Side-chain swaps in a minibinder for an HD family phosphohydrolase

The target was an HD family phosphohydrolase from Bacillota, possibly a single domain of the protein.

Target sequence: MLPTNGAVIAAMADYNRGDAPRINHALKVYAYAKSIGEQEGLLEKEQAILETAAILHDIGIHESERKYGSADGRYQQIEGPDIAETLLHGLGCKDKDAIDRIRFLIAHHHTYTDVDGLDYRILIEADFLVNLDESPSMRRSSEEILRNHFQTGAGVRFWKALFQL

Starting binder sequence: PLTKEEKKAKVEKQIAKLEGSTEEEKAEALALFSNLFDDPAAAAREFGLTEREAQRILNSLNLAIDSPEGITPLDILQALADYDRKMAQR

Computed backbone of the complex, before any changes:
């Protein structure tokens, strides 16, 4: 059984203490991922896994910067899964299959090929929605990102609401 | 190992593929990244970054260049997004 979203959010915020932009980014990605997953009809366990992974998806950033001098997604993909598992264990989570899928989603959230499930697709879309709004440079390529990375109807609907051309 | 000029050429090719950017915006991106390859400490002063921030962007570019698939337009956008976020905190 996964911890409540409220508990996971609190643990994420504590881990990222002092980094308000990182905490707020995670909250926005979580909100989009939750809404897209509900509209796309994910099963209850898939939905809970997606929501937890969205909250924790960037949890490896600080350790990546500390160890490698880079927040590059490839380093985050190395460091984030173990951190997420430790946080979930600290919240009393014992569901190995859920933790394994959450670790997988975090390990691949910057890998855009061989997307193996709707939960993974939705996490990618939610992260792009937030990054497009946060970065003027990335926003200029928003149509290319829509074309190449958005597949869900709900995700496309959010893209239109945020960036309507 | 690739020379600075070879790295700049790879980055320039990927910047050229950005569909939503003007030629001026592409030139600004190339200037930032070229200066990072030449001298990250000097680039930090010119572009308003700390030396640590400049080195972090440079490390990310080198990692993308050295990857099996090589640097992509999305890698360019992610490096620029990192720069955008640092500027927003100023």
């Amino acid at each position: 059984m996964l911890p409540t979203n409220g508990a996971v959010i609190a643990a994420m915020a504590d881990y990222n203490r002092g980094d308000a932009p990182r905490i707020n980014h995670a909250l926005k990605v979580y909100a989009y991922a939750k809404s897209i997953g509900e509209q796309e009809g994910l099963l209850e366990k898939e939905q809970a896994i997606l929501e937890t992974a969205a909250i924790l998806h960037d949890i490896g950033i600080h350790e990546s910067e500390r160890k490698y001098g880079s927040a590059d997604g490839r380093y985050q993909q190395i460091e984030g899964p173990d951190i997420a598992e430790t946080l979930l264990h600290g919240l009393g989570c014992k569901d190995k299959d859920a933790i394994d899928r959450i670790r997988f989603l975090i390990a691949h959230h910057h890998t855009y090929t061989d997307v193996d499930g709707l939960d993974y697709r939705i996490l990618i879309e939610a992260d792009f929605l937030v990054n497009l709004d946060e970065s003027p440079s990335m926003r200029r390529s928003s149509e290319e990102i829509l074309r190449n990375h958005f597949q869900t109807g709900a995700g496309v609907r959010f893209w239109k609401a945020l960036f309507q051309l | 190992p690739l020379t600075k000029e070879e790295k700049k050429a790879k980055v320039e090719k990927q910047i050229a593929k950005l569909e939503g950017s003007t030629e001026e915006e592409k030139a600004e991106a190339l200037a930032l990244f070229s200066n990072l390859f030449d001298d990250p400490a000097a680039a930090a002063r010119e572009f308003g970054l700390t030396e640590r921030e400049a080195q972090r962007i440079l490390n990310s570019l080198n990692l993308a260049i050295d990857s099996p698939e090589g640097i992509t337009p999305l890698d360019i956008l992610q490096a620029l997004a990192d720069y955008d976020r640092k500027m927003a905190q100023r």

Every structure and every effect on binding described here came from computation, and none was measured in an experiment.

The first variant carried the swap D84Q in binder helix 5, and it scored far below the starting design. D84 had hydrogen-bonded to the target's S135 and S137, including the S137 backbone, while resting against S135 and P136. With glutamine, the binder could not be placed reliably on the target. A short carboxylate suits hydroxyl and backbone donors at the start of a helix, and the longer, neutral amide probably fitted them poorly. The starting design remained the baseline.

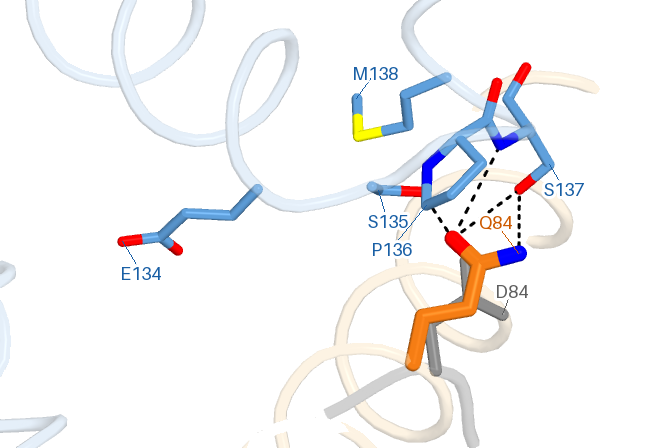
D84Q near target S135, P136 and S137, with the old side chain in gray, the new one in orange and target residues in blue. Throughout, dashed lines are the polar contacts of just the one model drawn; the text follows the consensus of the predictions, so the two can differ.

With G20T, in a binder loop, predicted affinity decreased sharply. G20 had only grazed the target's R140 and S141, yet the threonine variant had no dependable bound structure. Glycine allows tight approaches and backbone angles that a branched residue resists, and this loop may have needed either. The glycine stayed.

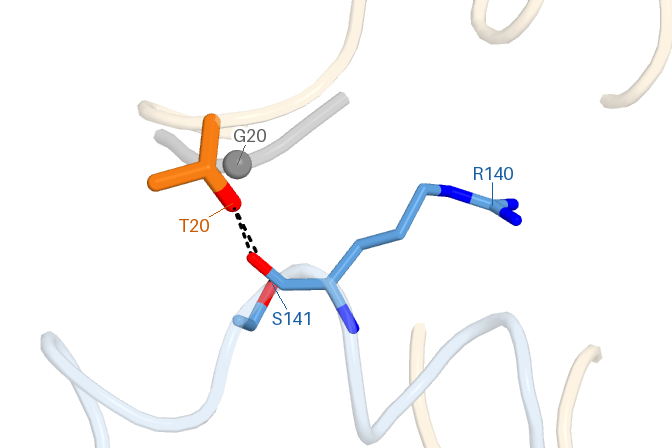
G20T beside target R140 and S141.

S21Y, one position along the same loop, scored above the baseline. The serine had hardly reached target R140, whereas the tyrosine lay against both R140 and S137 and hydrogen-bonded to the S137 backbone. The backbone of binder E19 also gained hydrogen bonds to target S141 and E144. A broad ring with a polar tip seemed to suit this patch, perhaps settling the loop as well. This variant became the baseline.

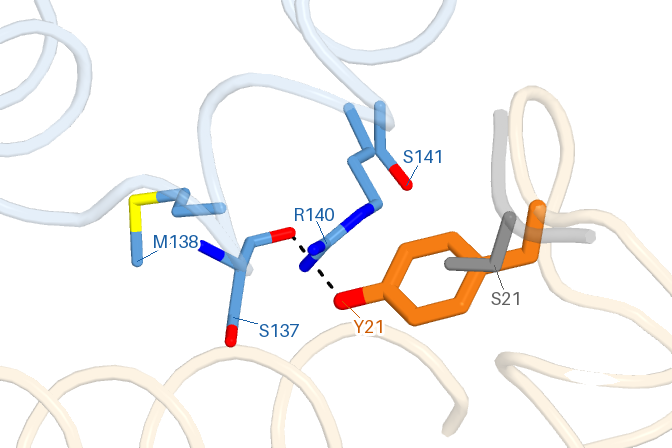
S21Y with target S137, M138, R140 and S141.

The A81L variant, altered in helix 5, was expected to be a much weaker binder. The alanine had made only faint contact with target S135 and M138, and leucine left the docking uncertain. Light contact evidently did not guarantee spare room, and the larger side chain probably crowded the target. The swap was dropped.

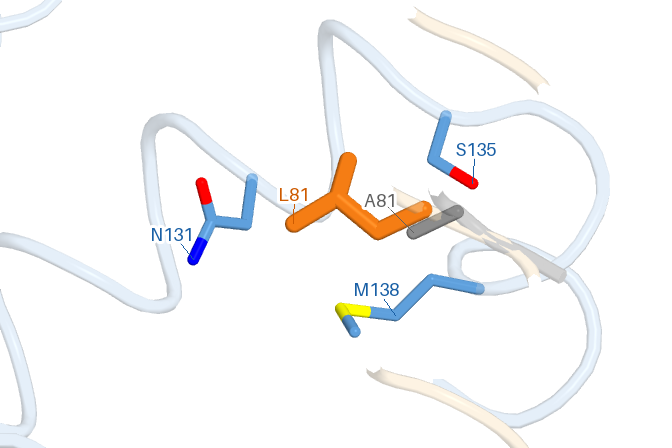
A81L near target N131, S135 and M138.

Predicted affinity decreased with R85N, further along helix 5. Although the arginine sat near the like charge of target R22, it had formed a hydrogen bond to N131 and a salt bridge with E134. Asparagine merely brushed E134. It was probably too short to find a polar partner from this position, and the baseline kept R85.

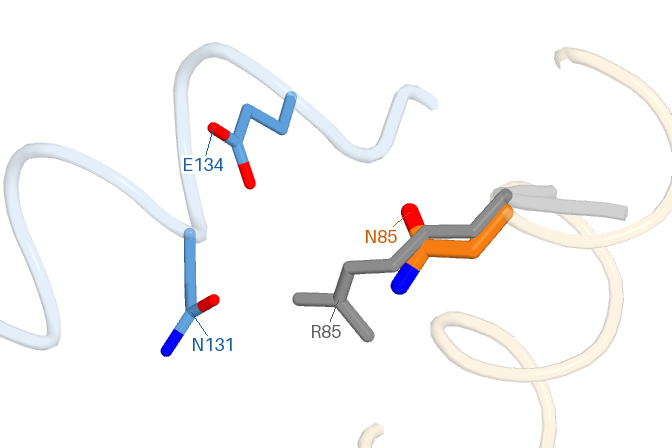
R85N with target N131 and E134.

D84G scored far below the baseline. Glycine removed the side chain that had engaged target S135 and S137, and no trustworthy complex emerged. It may also have loosened the binder's helix. Since both lengthening and removing the side chain had been costly, the particular reach and charge of aspartate appeared to matter, and D84 was retained.

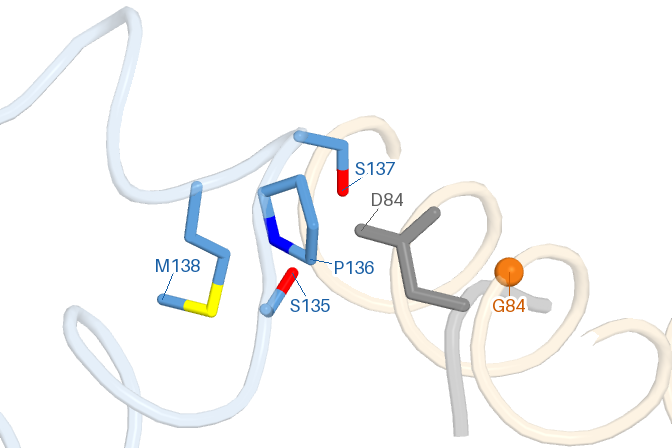
D84G beside target S135, P136 and S137.

L63G, in binder helix 4, left predicted affinity about the same. Leucine had nestled against target D72, R74 and Y75, while glycine kept only a slight touch on Y75. Elsewhere, binder N59 settled against target G69 and binder S67 against target R74, though binder D75 came near the like charge of target D72. The new packing may have offset the loss. With no clear gain, the baseline was unchanged.

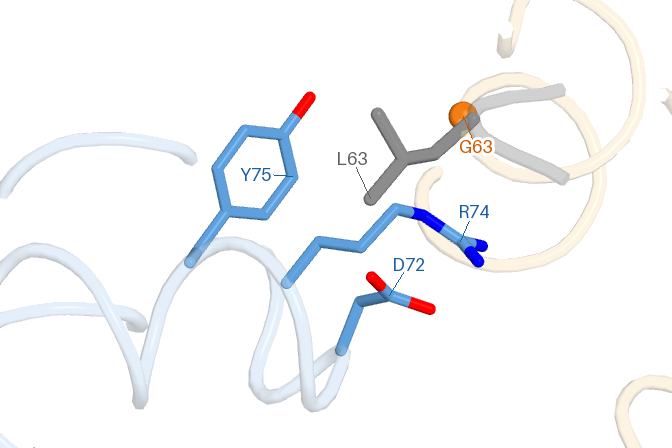
L63G with target D72, R74 and Y75.

The S60T variant, also in helix 4, was expected to be a weaker binder. Serine and threonine both hydrogen-bonded to target S70 and lay against D72, so the contacts did not explain the decline. The added methyl group might have been awkward beside this target loop or within the binder's helix. Serine was kept.

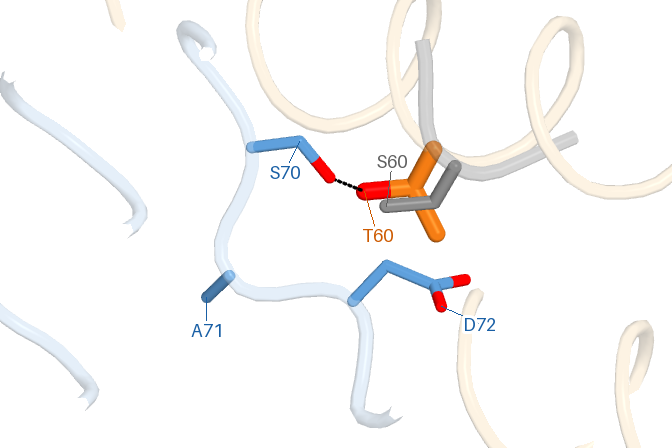
S60T near target S70, A71 and D72.

Predicted affinity increased with E25Q in binder helix 2. Glutamate had both leaned on target R140 and formed a salt bridge with it, and glutamine preserved only the packing. The contacts offered no clear reason for the gain. Exposed salt bridges often contribute little because water competes for both charges, which may be why this one was dispensable. The swap joined S21Y in the baseline.

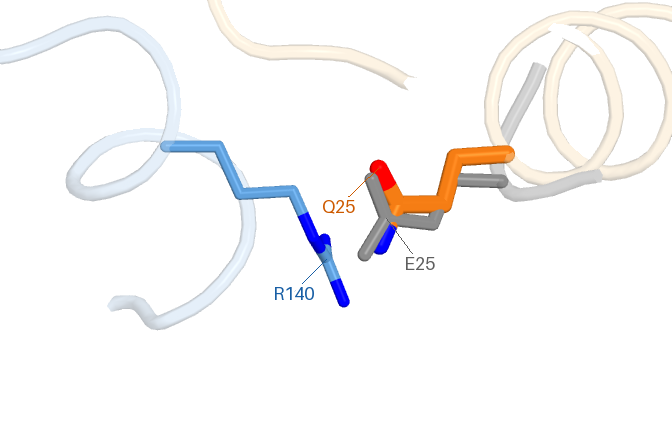
E25Q next to target R140.

F47H, in binder helix 3, scored about level with the baseline. Neither phenylalanine nor histidine made any lasting contact with the target, consistent with a position outside the interface. The swap was not carried forward.

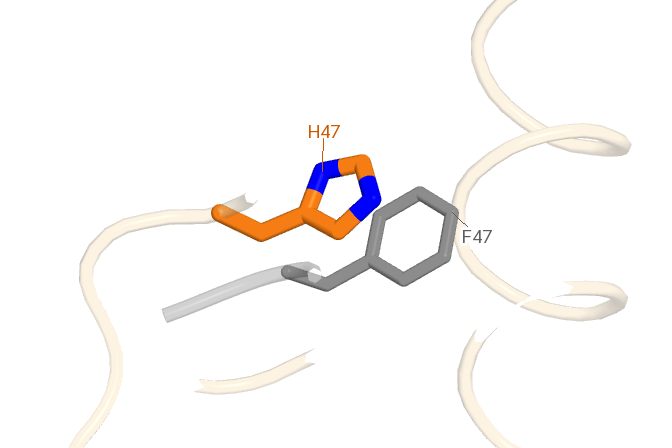
F47H, with no target residue close enough to be drawn.

The R56S variant, changed in helix 4, scored far above the baseline. Arginine had formed a salt bridge with target E65. Serine hydrogen-bonded to that same glutamate, and binder K86 in helix 5 now supplied a salt bridge to it. One plausible reading was that removing the bulky cation let the lysine approach, so that E65 was held from both helices. R56S was added to the baseline.

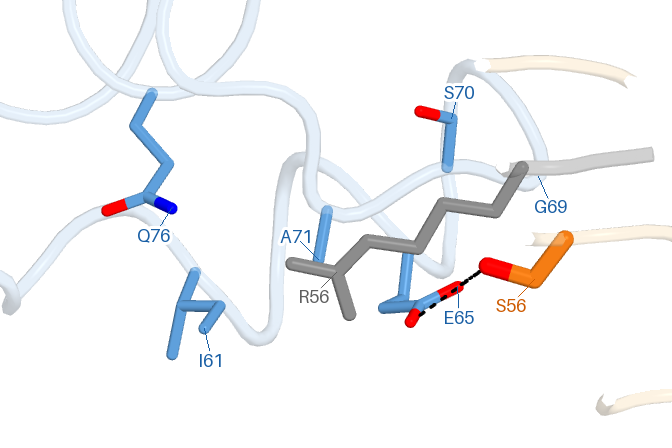
R56S with target E65, G69, S70 and A71.

Y21L was expected to give a weaker binder than the baseline. Leucine still rested on target R140 but lost the tyrosine's packing and backbone hydrogen bond at S137. The hydrogen bond from the binder's E19 backbone to target S141 also disappeared. Taken with the original serine, this suggested that neither a short hydroxyl side chain nor hydrophobic bulk alone could match the long reach and polar tip of tyrosine. Y21 stayed.

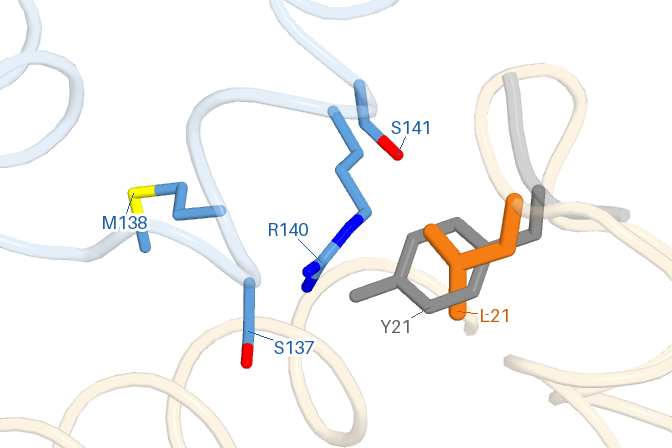
Y21L with target S137, M138, R140 and S141.

Predicted affinity hardly moved with E19I in the same loop. Isoleucine gave up the salt bridge with target R147 and the backbone hydrogen bond to E144, but it also removed a negative charge from beside E144. Packing against E144 and the backbone hydrogen bond to S141 persisted. The lost attraction and relieved repulsion may have roughly cancelled, and the baseline kept E19.

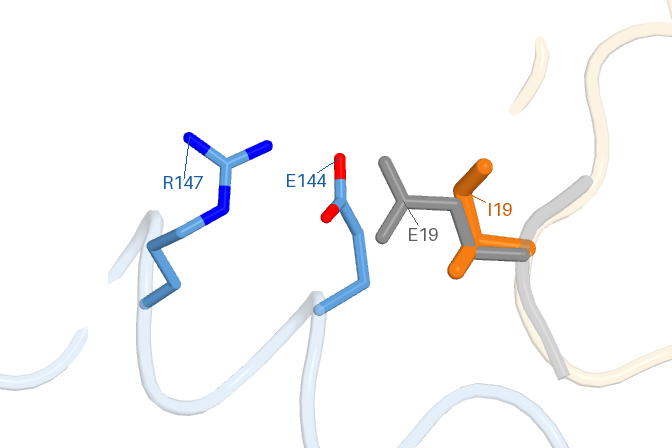
E19I near target E144 and R147.

R85Q scored much like the baseline. In this background the arginine no longer showed its bonds to target N131 and E134, only its proximity to the positive R22. Glutamine replaced that repulsion with a hydrogen bond to R22. Its extra length may explain why it was tolerated where asparagine was not, although the two were tried on different baselines. The swap was not adopted.

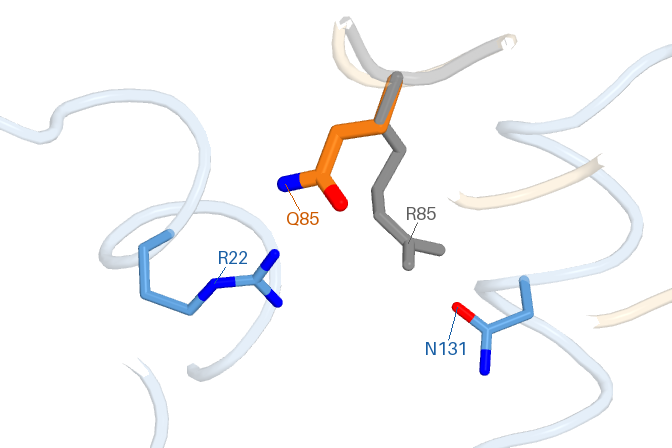
R85Q with target R22 and N131.

With L80S in helix 5, predicted affinity decreased steeply. Leucine had lain against target S137, and the serine variant yielded no convincing binding arrangement. The small polar residue probably removed nonpolar support next to the hydrogen bonds of binder D84, and it may have weakened the binder's own fold. Leucine was retained.

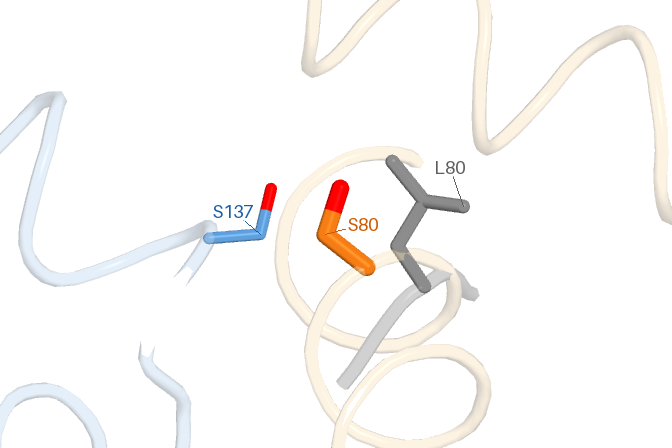
L80S beside target S137.

The best design overall carried S21Y, E25Q and R56S. It scored far above the starting design, and its interface was predicted with confidence.

Final binder sequence: PLTKEEKKAKVEKQIAKLEGYTEEQKAEALALFSNLFDDPAAAAREFGLTEREAQSILNSLNLAIDSPEGITPLDILQALADYDRKMAQR

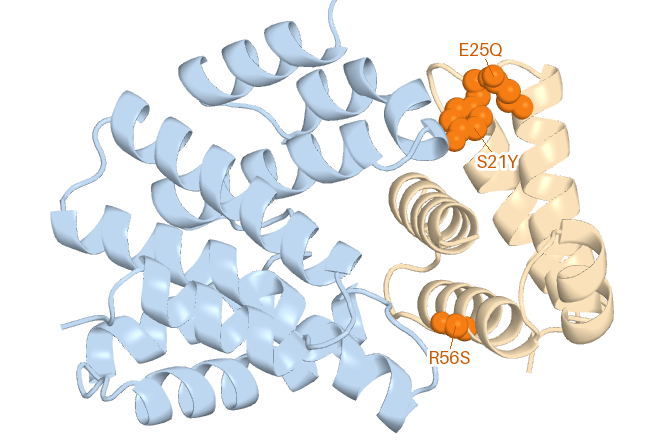
The whole final complex, with the target in pale blue, the binder in pale orange and the side chains that differ from the start as orange spheres.

For this target, the predictions favored a close fit around its S135 to S141 stretch. On the binder, that meant aspartate at 84 to accept hydrogen bonds, leucine at 80 against target S137, small residues at 81 and 20, and tyrosine at 21 spanning target S137 and R140. Neutral glutamine was preferred to glutamate at 25. Near target E65 and S70, the predictions favored serines at binder positions 56 and 60, with K86 providing the positive charge.

The rest of helix 5 contributed contacts that no swap tested: L74 against target Y112 and F128, L77 against M138 and S141, D75 paired with R74, and Q78 hydrogen-bonded to Y112. The hydrogen bond from N59 in helix 4 to the target's G69 backbone was also untested. Binder positions 19, 47 and 63 tolerated the swaps tried, and 85 accepted either arginine or glutamine. The predictions argued against adding bulk at 20, 60 or 81, moving to the smaller side chains tried at 21 and 80, placing asparagine at 85, or replacing D84. They also cautioned against judging a residue by its contacts alone, since a salt bridge could be expendable while a residue that scarcely met the target could be hard to replace.